# Shaping a minibinder for molybdopterin synthase

The target is the catalytic subunit of molybdopterin synthase from Verrucomicrobiota, an enzyme of molybdenum cofactor biosynthesis.

Target sequence: MANPVCEVLVTDAQLNAPENRVDPAAGARIDFHGIVRGSEDGREIEGIDYEAHWKMAEHQLREIAEQAIIQFELRSVIIHHRIGFVAVGEPSLFMRVISAHRQAAFQASRWIVDELKKKVPIWKRPRFKIRNDMPGSAPPATALAPTTVNELG

A 93-residue minibinder faces the site with its second and third helices.

Starting binder: NDLEELVRKLFSEDKAKKILKKLKRDEKIIEDYAKGSDIDKEEFEEDLEDFEQFLFRHLKVEIGSKYDDKIKEVTKNFVERMKKIGEEIFKKK

Folding the sequences together gives this model.
């Protein structure tokens, strides 16, 4: 019997979907991309600075992936999370689940994303746009570093 | 517990609830890490020192920069608590 594929990664590199290997027993694959949106709490952002304790984050990602394999009888789980600055429109999260049938893949993908939000010590800090309406003048001095105005939970 | 009492003493009810929710989540994460990782007690305590700075920055963002002294007191006590929990975990490993 082939062992389930379990691949987790915390990285500062750009995320790319891994090449998929053919599995004759797999009837379902879901690829999920968490994409940075252009606004946070009604304010425009340039992107998000993701911070993590890398060792603890990778550990929790692995725990979640391994639990998902057992709970949903998955054939493959890949979870990659990007750390550092991630610009609007770029993915900060890639997740792939592969199972024999579609119901397990859908259930697992939702469950994994929910668990990531609860348990993985990755924080995001939006980088809000600073408007400069008079080019050629000194850039506006920002009294405070860009900060998030949101609830963390 | 003593940490919960400290947080409620230092902050308003609304801020204390947010802080305590985060600390309870982080405590569970760190316990799972200590139990499940192939690390020893010394490595764990080094990781806690790194985590203390990480926690300080995130509480400062969530609560506000004018609370730095109170936040530092909370993060120091949180790490001290986690060290005691770690002592029990690493005795069994």
């Amino acid at each position: 019997m082939a062992n389930p594929v379990c691949e987790v990664l915390v990285t500062d590199a750009q995320l790319n979907a891994p090449e998929n290997r053919v599995d004759p027993a797999a009837g379902a694959r879901i690829d999920f991309h968490g994409i940075v949106r252009g606004s946070e709490d009604g304010r425009e952002i340039e992107g998000i600075d993701y911070e993590a304790h890398w060792k603890m984050a990778e550990h929790q990602l692995r725990e979640i992936a391994e639990q998902a394999i057992i709970q949903f009888e998955l054939r493959s789980v890949i979870i990659h999370h990007r750390i550092g600055f991630v610009a609007v429109g770029e993915p900060s999260l890639f997740m792939r689940v592969i199972s024999a049938h579609r119901q397990a893949a859908f259930q697992a993908s939702r469950w994994i994303v929910d668990e990531l939000k609860k348990k993985v010590p990755i924080w995001k800090r939006p980088r809000f746009k600073i408007r400069n309406d008079m080019p050629g003048s000194a850039p506006p001095a920002t009294a405070l570093a860009p900060t998030t105005v949101n609830e963390l939970g | 517990n003593d940490l919960e009492e400290l947080v409620r003493k230092l902050f308003s009810e609304d801020k204390a609830k947010k802080i305590l929710k985060k600390l309870k989540r982080d405590e569970k994460i760190i316990e799972d890490y200590a139990k499940g990782s192939d690390i020893d007690k010394e490595e764990f305590e080094e990781d806690l020192e790194d985590f203390e700075q990480f926690l300080f920055r995130h509480l400062k963002v969530e609560i506000g920069s004018k609370y730095d002294d109170k936040i530092k007191e909370v993060t120091k006590n949180f790490v001290e608590r986690m060290k005691k929990i770690g002592e029990e975990i690493f005795k069994k490993k």

On the target, the site combines helical residues (K55, M56, H59, Q60, E63, K118, K119), strand residues (E51 and W123 to P126) and loops (A52, H53 and V120 to I122).

All structures and outcomes here come from computer prediction, and none from experiment. Each round is compared with the baseline, the best design so far. Residues are the binder's unless marked as the target's.

## The edges of the interface

Round 1 makes D14R, and computed binding is essentially unchanged. The pose shifts, but neither side chain, on helix 2, keeps a steady hold on the target. The starting design remains the baseline.

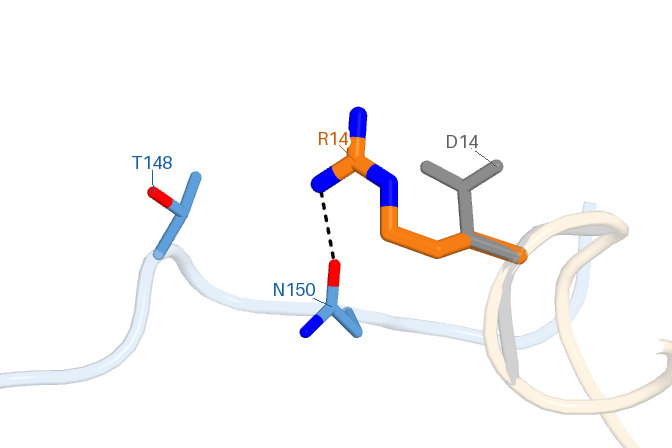
D14R near target T148 and N150, with the old side chain gray, the new one orange and target residues blue. Throughout, dashed lines are the polar contacts of just the one model drawn; the description keeps to bonds found in a majority of the models.

Round 2 combines D32S, D50T and E62F, with little expected effect on affinity. On helix 2, D32 only grazes target H59 and Q60, whereas the small serine hydrogen-bonds to both. On helix 3, T50 settles against target H53 and position 62 stays out of contact. I29 loses its backbone bond to target Q60, perhaps offsetting the gains. None of the mutations is kept.

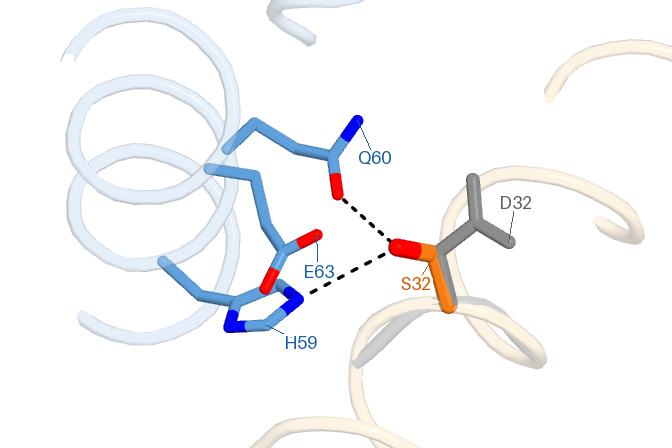
D32S beside target H59, Q60 and E63.

## Helix 3 and the aromatic contacts

In round 3, F51L, F54V and H58R are predicted to diminish binding. L51 retains target H53 and M56 but loses target W123, which V54 now touches. R58 lacks the histidine's hydrogen bond to target E51, and R25 loses its bond to the backbone of target V120. Shrinking both phenylalanines may loosen the fit, and the set is dropped.

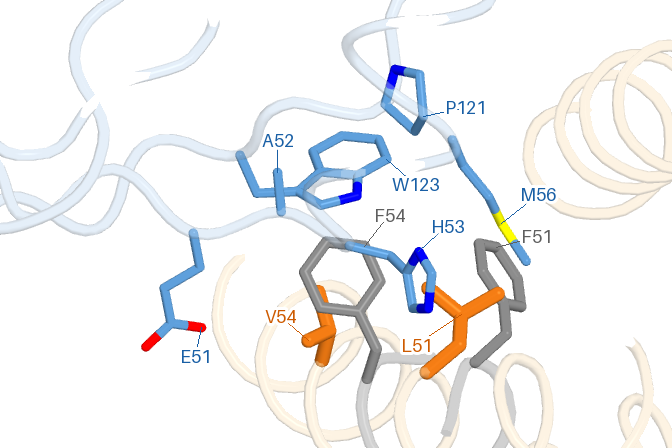
F54V and F51L among target E51, A52, H53, M56 and W123.

With D50N and R57E in round 4, computed binding goes down. Position 50 skims target H53 either way, but reversing the charge at 57 removes a salt bridge to target E51, and H58 loses its bond there too. That acidic residue probably disfavors losing both partners, so the baseline stands.

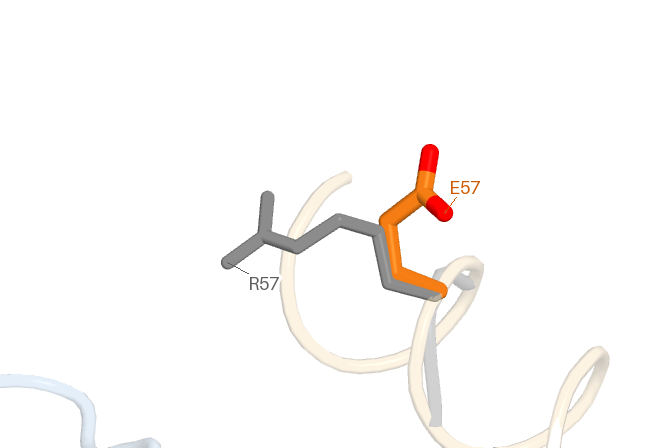
R57E, with no target residue near enough to be drawn.

Round 5, Y33S with E62W, is expected to reduce affinity sharply and is discarded. Y33, on helix 2, lies against target K55, M56 and H59, while E62 has no steady partner. The variant cannot be placed reliably, so its contacts are unknown, but losing the broad tyrosine ring is a plausible cause.

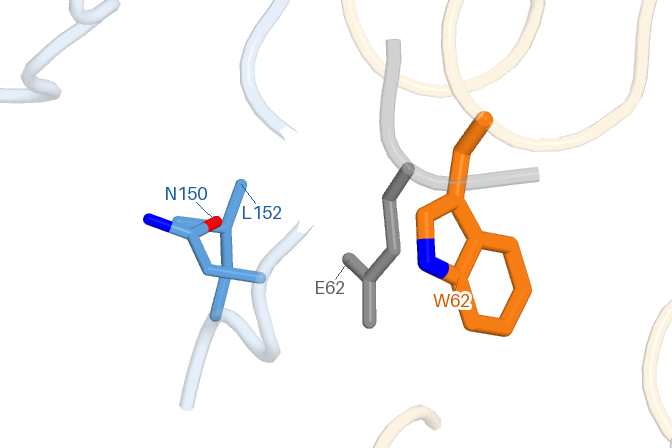
E62W laid onto the baseline pose, near target N150 and L152.

Round 6 introduces F54G and R57K, and computed binding falls. Glycine gives up the ring's packing on target E51 and A52, and tends to destabilize helices. Lysine keeps the positive charge but scarcely reaches target E51. D32 also ends up near the like-charged target E63. Neither mutation is kept.

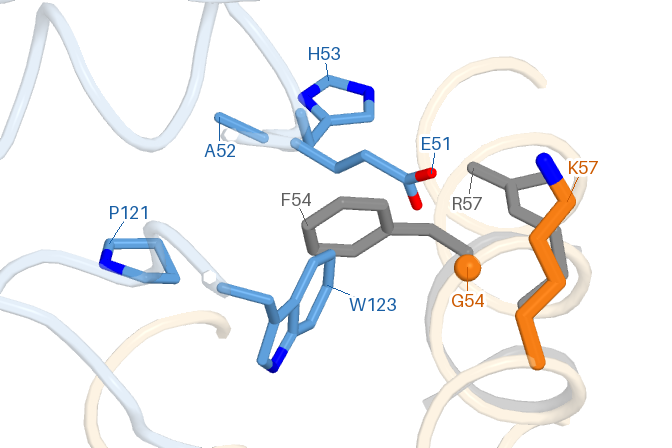
F54G and R57K with target E51, A52, H53 and W123.

Round 7 pairs D32S with V61Y and is predicted to boost binding. S32 again hydrogen-bonds to target H59 and Q60. On helix 3, V61 merely brushes target R125 and T148, while the larger tyrosine rests on target W123 and R125. I29 and H58 lose hydrogen bonds, yet this becomes the baseline. Since round 2 also carried D32S, the tyrosine may be the difference, though it is never tested alone.

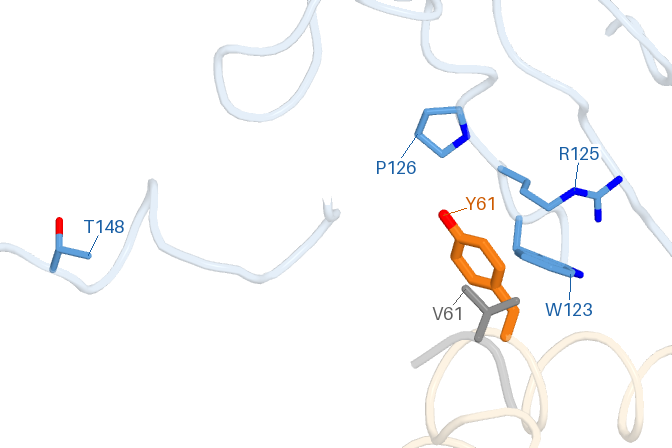
V61Y beside target W123, R125, P126 and T148.

## Around target H53, M56 and H59

Computed binding drops steeply in round 8, with Y33F, S37H and D47L. F33 keeps the tyrosine's packing partners, but H37, in the loop after helix 2, only leans on target H59 where serine hydrogen-bonded. On helix 3, L47 trades a salt bridge to target K55 and a backbone bond to target H53 for packing on target M56. The lost polar contacts may explain the drop, and all three mutations are set aside.

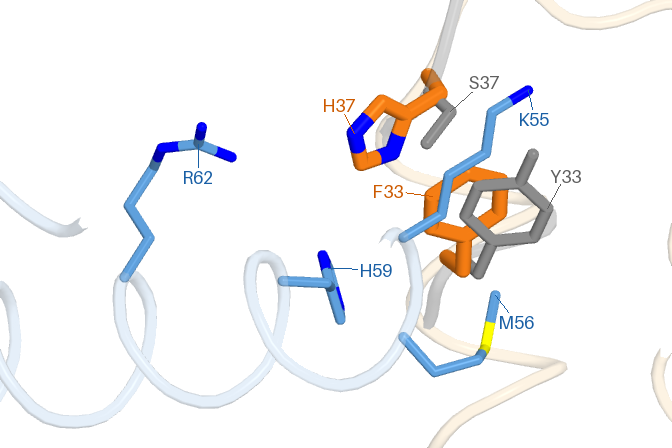
Y33F and S37H near target K55, M56, H59 and R62.

Round 9 brings I29V and H58R, which are expected to enhance affinity. In a shifted pose, the smaller V29 on helix 2 adds target M56 to its packing on target Q60 and P121. R58 still lies on target W123, but its long, charged side chain also bonds to the backbone of target K124 and takes over from R57 in the salt bridge to target E51. Both carry forward. H58R made neither polar contact in round 3, so its value probably depends on its surroundings.

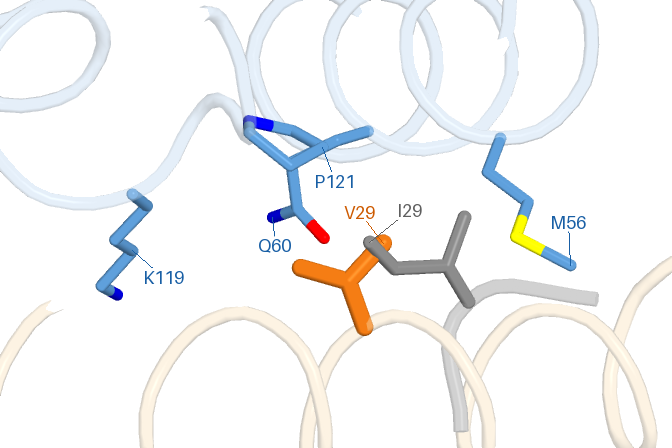
I29V among target M56, Q60, K119 and P121.

D50E stands alone in round 10, and computed binding goes up. Aspartate hardly reaches target H53, whereas glutamate, one carbon longer, hydrogen-bonds to it. The pose also shifts, adding contacts from K22 to target T148 and N150, so the benefit may not be purely local. E50 joins the baseline.

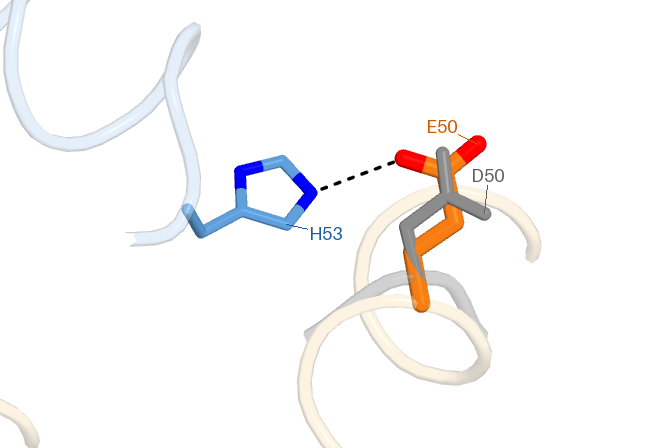
D50E beside target H53.

## Target W123 and its surroundings

Round 11 applies K22R, R25S and Y61W, which are predicted to diminish binding. On helix 2, R22 loses the lysine's contacts with target W123 and the target's tail, and S25 gives up arginine's grip on target K119, V120 and P121. L23 and D26 also leave target W123. W61 covers more surface than tyrosine, including target W123 and V149, but apparently cannot compensate. The baseline holds.

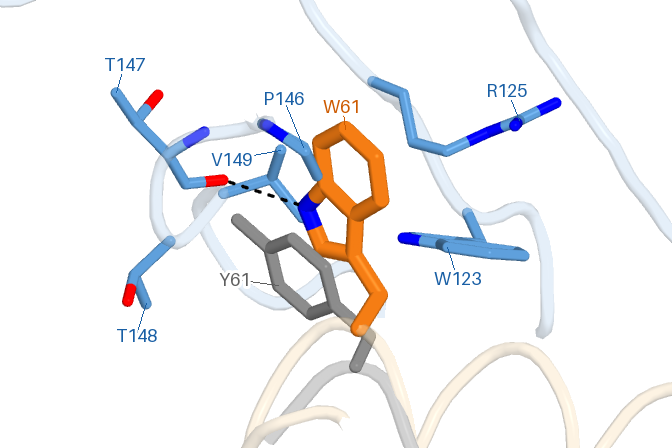
Y61W near target W123, R125 and P146 to V149.

Y33F and F51I, in round 12, are expected to reduce affinity greatly and are not kept. Both retain their packing partners, but position 33 loses its backbone bond to target H59, and K22 and L23 slip off target W123. Modest substitutions may unseat the wider interface, though these contacts do not show which is responsible.

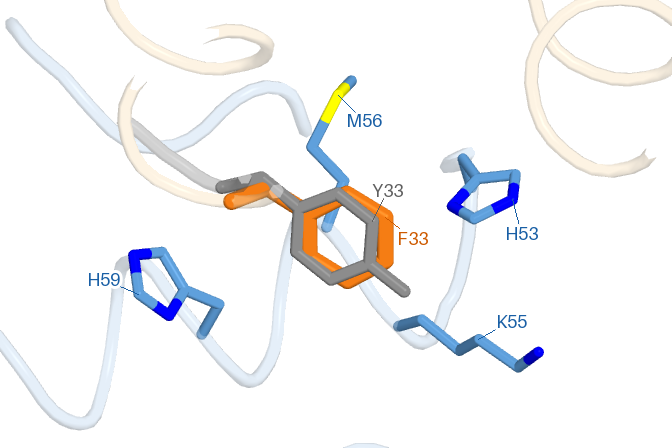
Y33F with target H53, K55, M56 and H59.

For L23A and F54M in round 13, computed binding holds about level. Alanine loses target W123, as does K22, while the flexible methionine keeps target E51 and W123 but not A52. Y61 picks up target W123 and R57 regains its salt bridge, possibly balancing the losses. The baseline is unchanged.

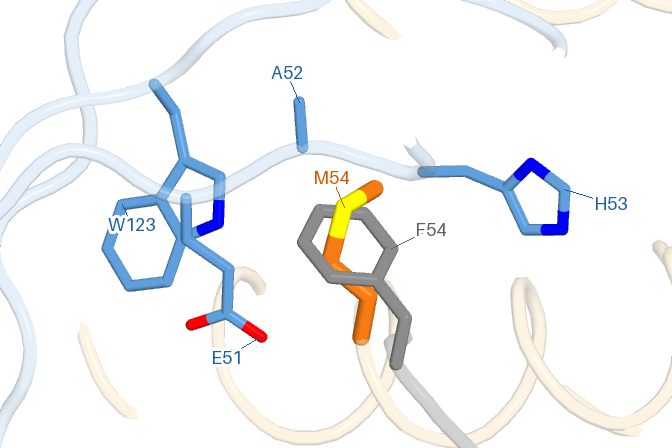
F54M beside target E51, A52, H53 and W123.

## The charged rim and the central packing

Round 14 changes helix 2 with D14R, K35L and G36K, and is predicted to boost binding. Positions 14 and 35 have no steady target contact before or after. G36 only grazes target H59, but lysine reaches the acidic target E63 and forms a salt bridge, while S32 loses a hydrogen bond there. The new charge pair is the likeliest cause, especially as D14R alone did little. All three enter the baseline.

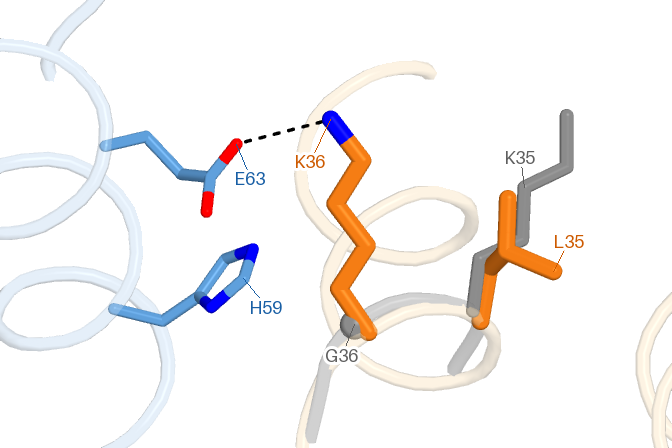
G36K and K35L near target H59 and E63.

Computed binding goes down in round 15, with D47I and L48Y. I47 still touches target H53 but loses the backbone bond to it and the salt bridge to target K55. Y48 loses leucine's faint contact with target M56, and S32 and S37 lose bonds to target H59. As in round 8, a hydrophobic residue seems a poor substitute for D47, and the pair is dropped.

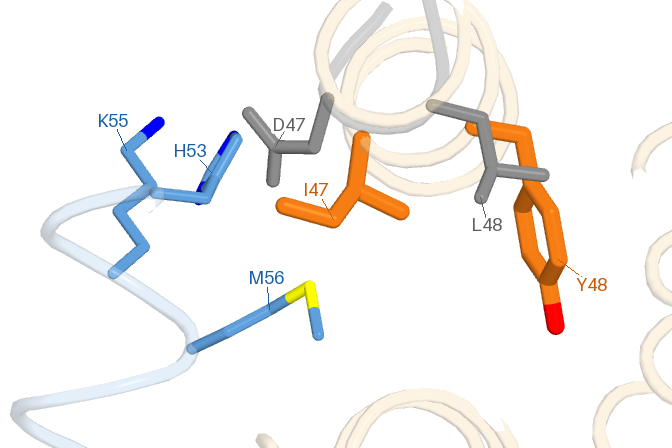
D47I and L48Y near target H53, K55 and M56.

Round 16 tries K22Y and F51L, for a large expected reduction in affinity. Y22 leaves target W123, and L51 keeps target H53 but loses target M56. L23 comes away from target W123 and R25 from target V120. Both helices appear less well seated, and the baseline stays.

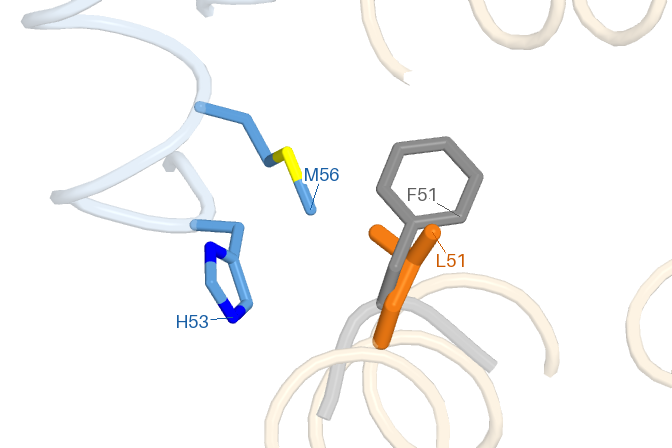
F51L with target H53 and M56.

Round 17, E50D with R58E, leaves computed binding about the same. D50 loses the hydrogen bond to target H53. E58 gives up the bond to target K124 and sits near the like-charged target E51, but forms a salt bridge with target R125, while L55 gains packing on target W123. These new contacts may offset the losses. Neither mutation is adopted.

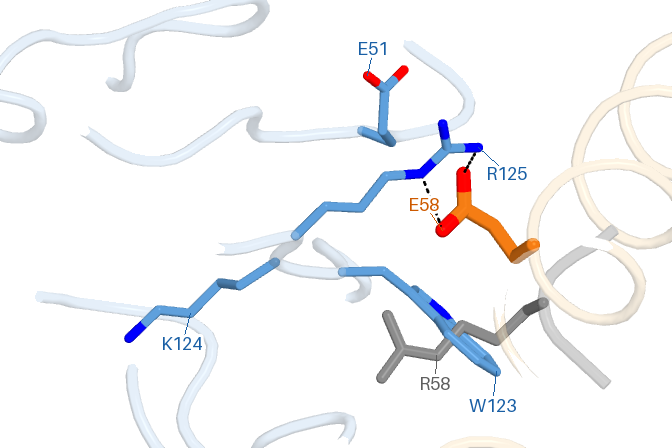
R58E among target E51, W123, K124 and R125.

## The whole interface

The best design comes from round 14 and carries D14R, I29V, D32S, K35L, G36K, D50E, H58R and V61Y. Its interface is predicted with confidence, and its computed binding is far above that of the start.

Final binder: NDLEELVRKLFSERKAKKILKKLKRDEKVIESYALKSDIDKEEFEEDLEEFEQFLFRRLKYEIGSKYDDKIKEVTKNFVERMKKIGEEIFKKK

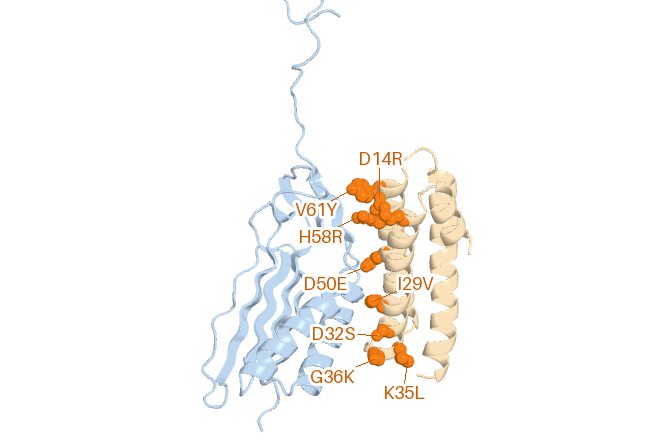
The final complex, with the target pale blue, the binder pale orange and side chains that differ from the start as orange spheres.

The predictions favor an aromatic center, with Y33 against target K55, M56 and H59, and F51 against target H53 and M56. Every variant replacing either loses computed binding, although always alongside other mutations. Compact V29 and neighboring I30 add hydrophobic cover for target M56. Position 54 appears to want bulk, whether phenylalanine or methionine, and Y61 supplies a ring against target R125.

Around this center, the predictions favor polar side chains of matching reach: D47 for target K55, K36 for target E63, E50 for target H53, and small S32 and S37 for target H59. The long R25 lies along target K119 to P121, with K22 on target W123. R58 pairs with target E51, though an acid there can turn to target R125 instead.

The changes to avoid, by these predictions, are replacing the central rings, making position 47 hydrophobic, cutting position 54 down to glycine, and pulling helix 2 away from target V120 to W123.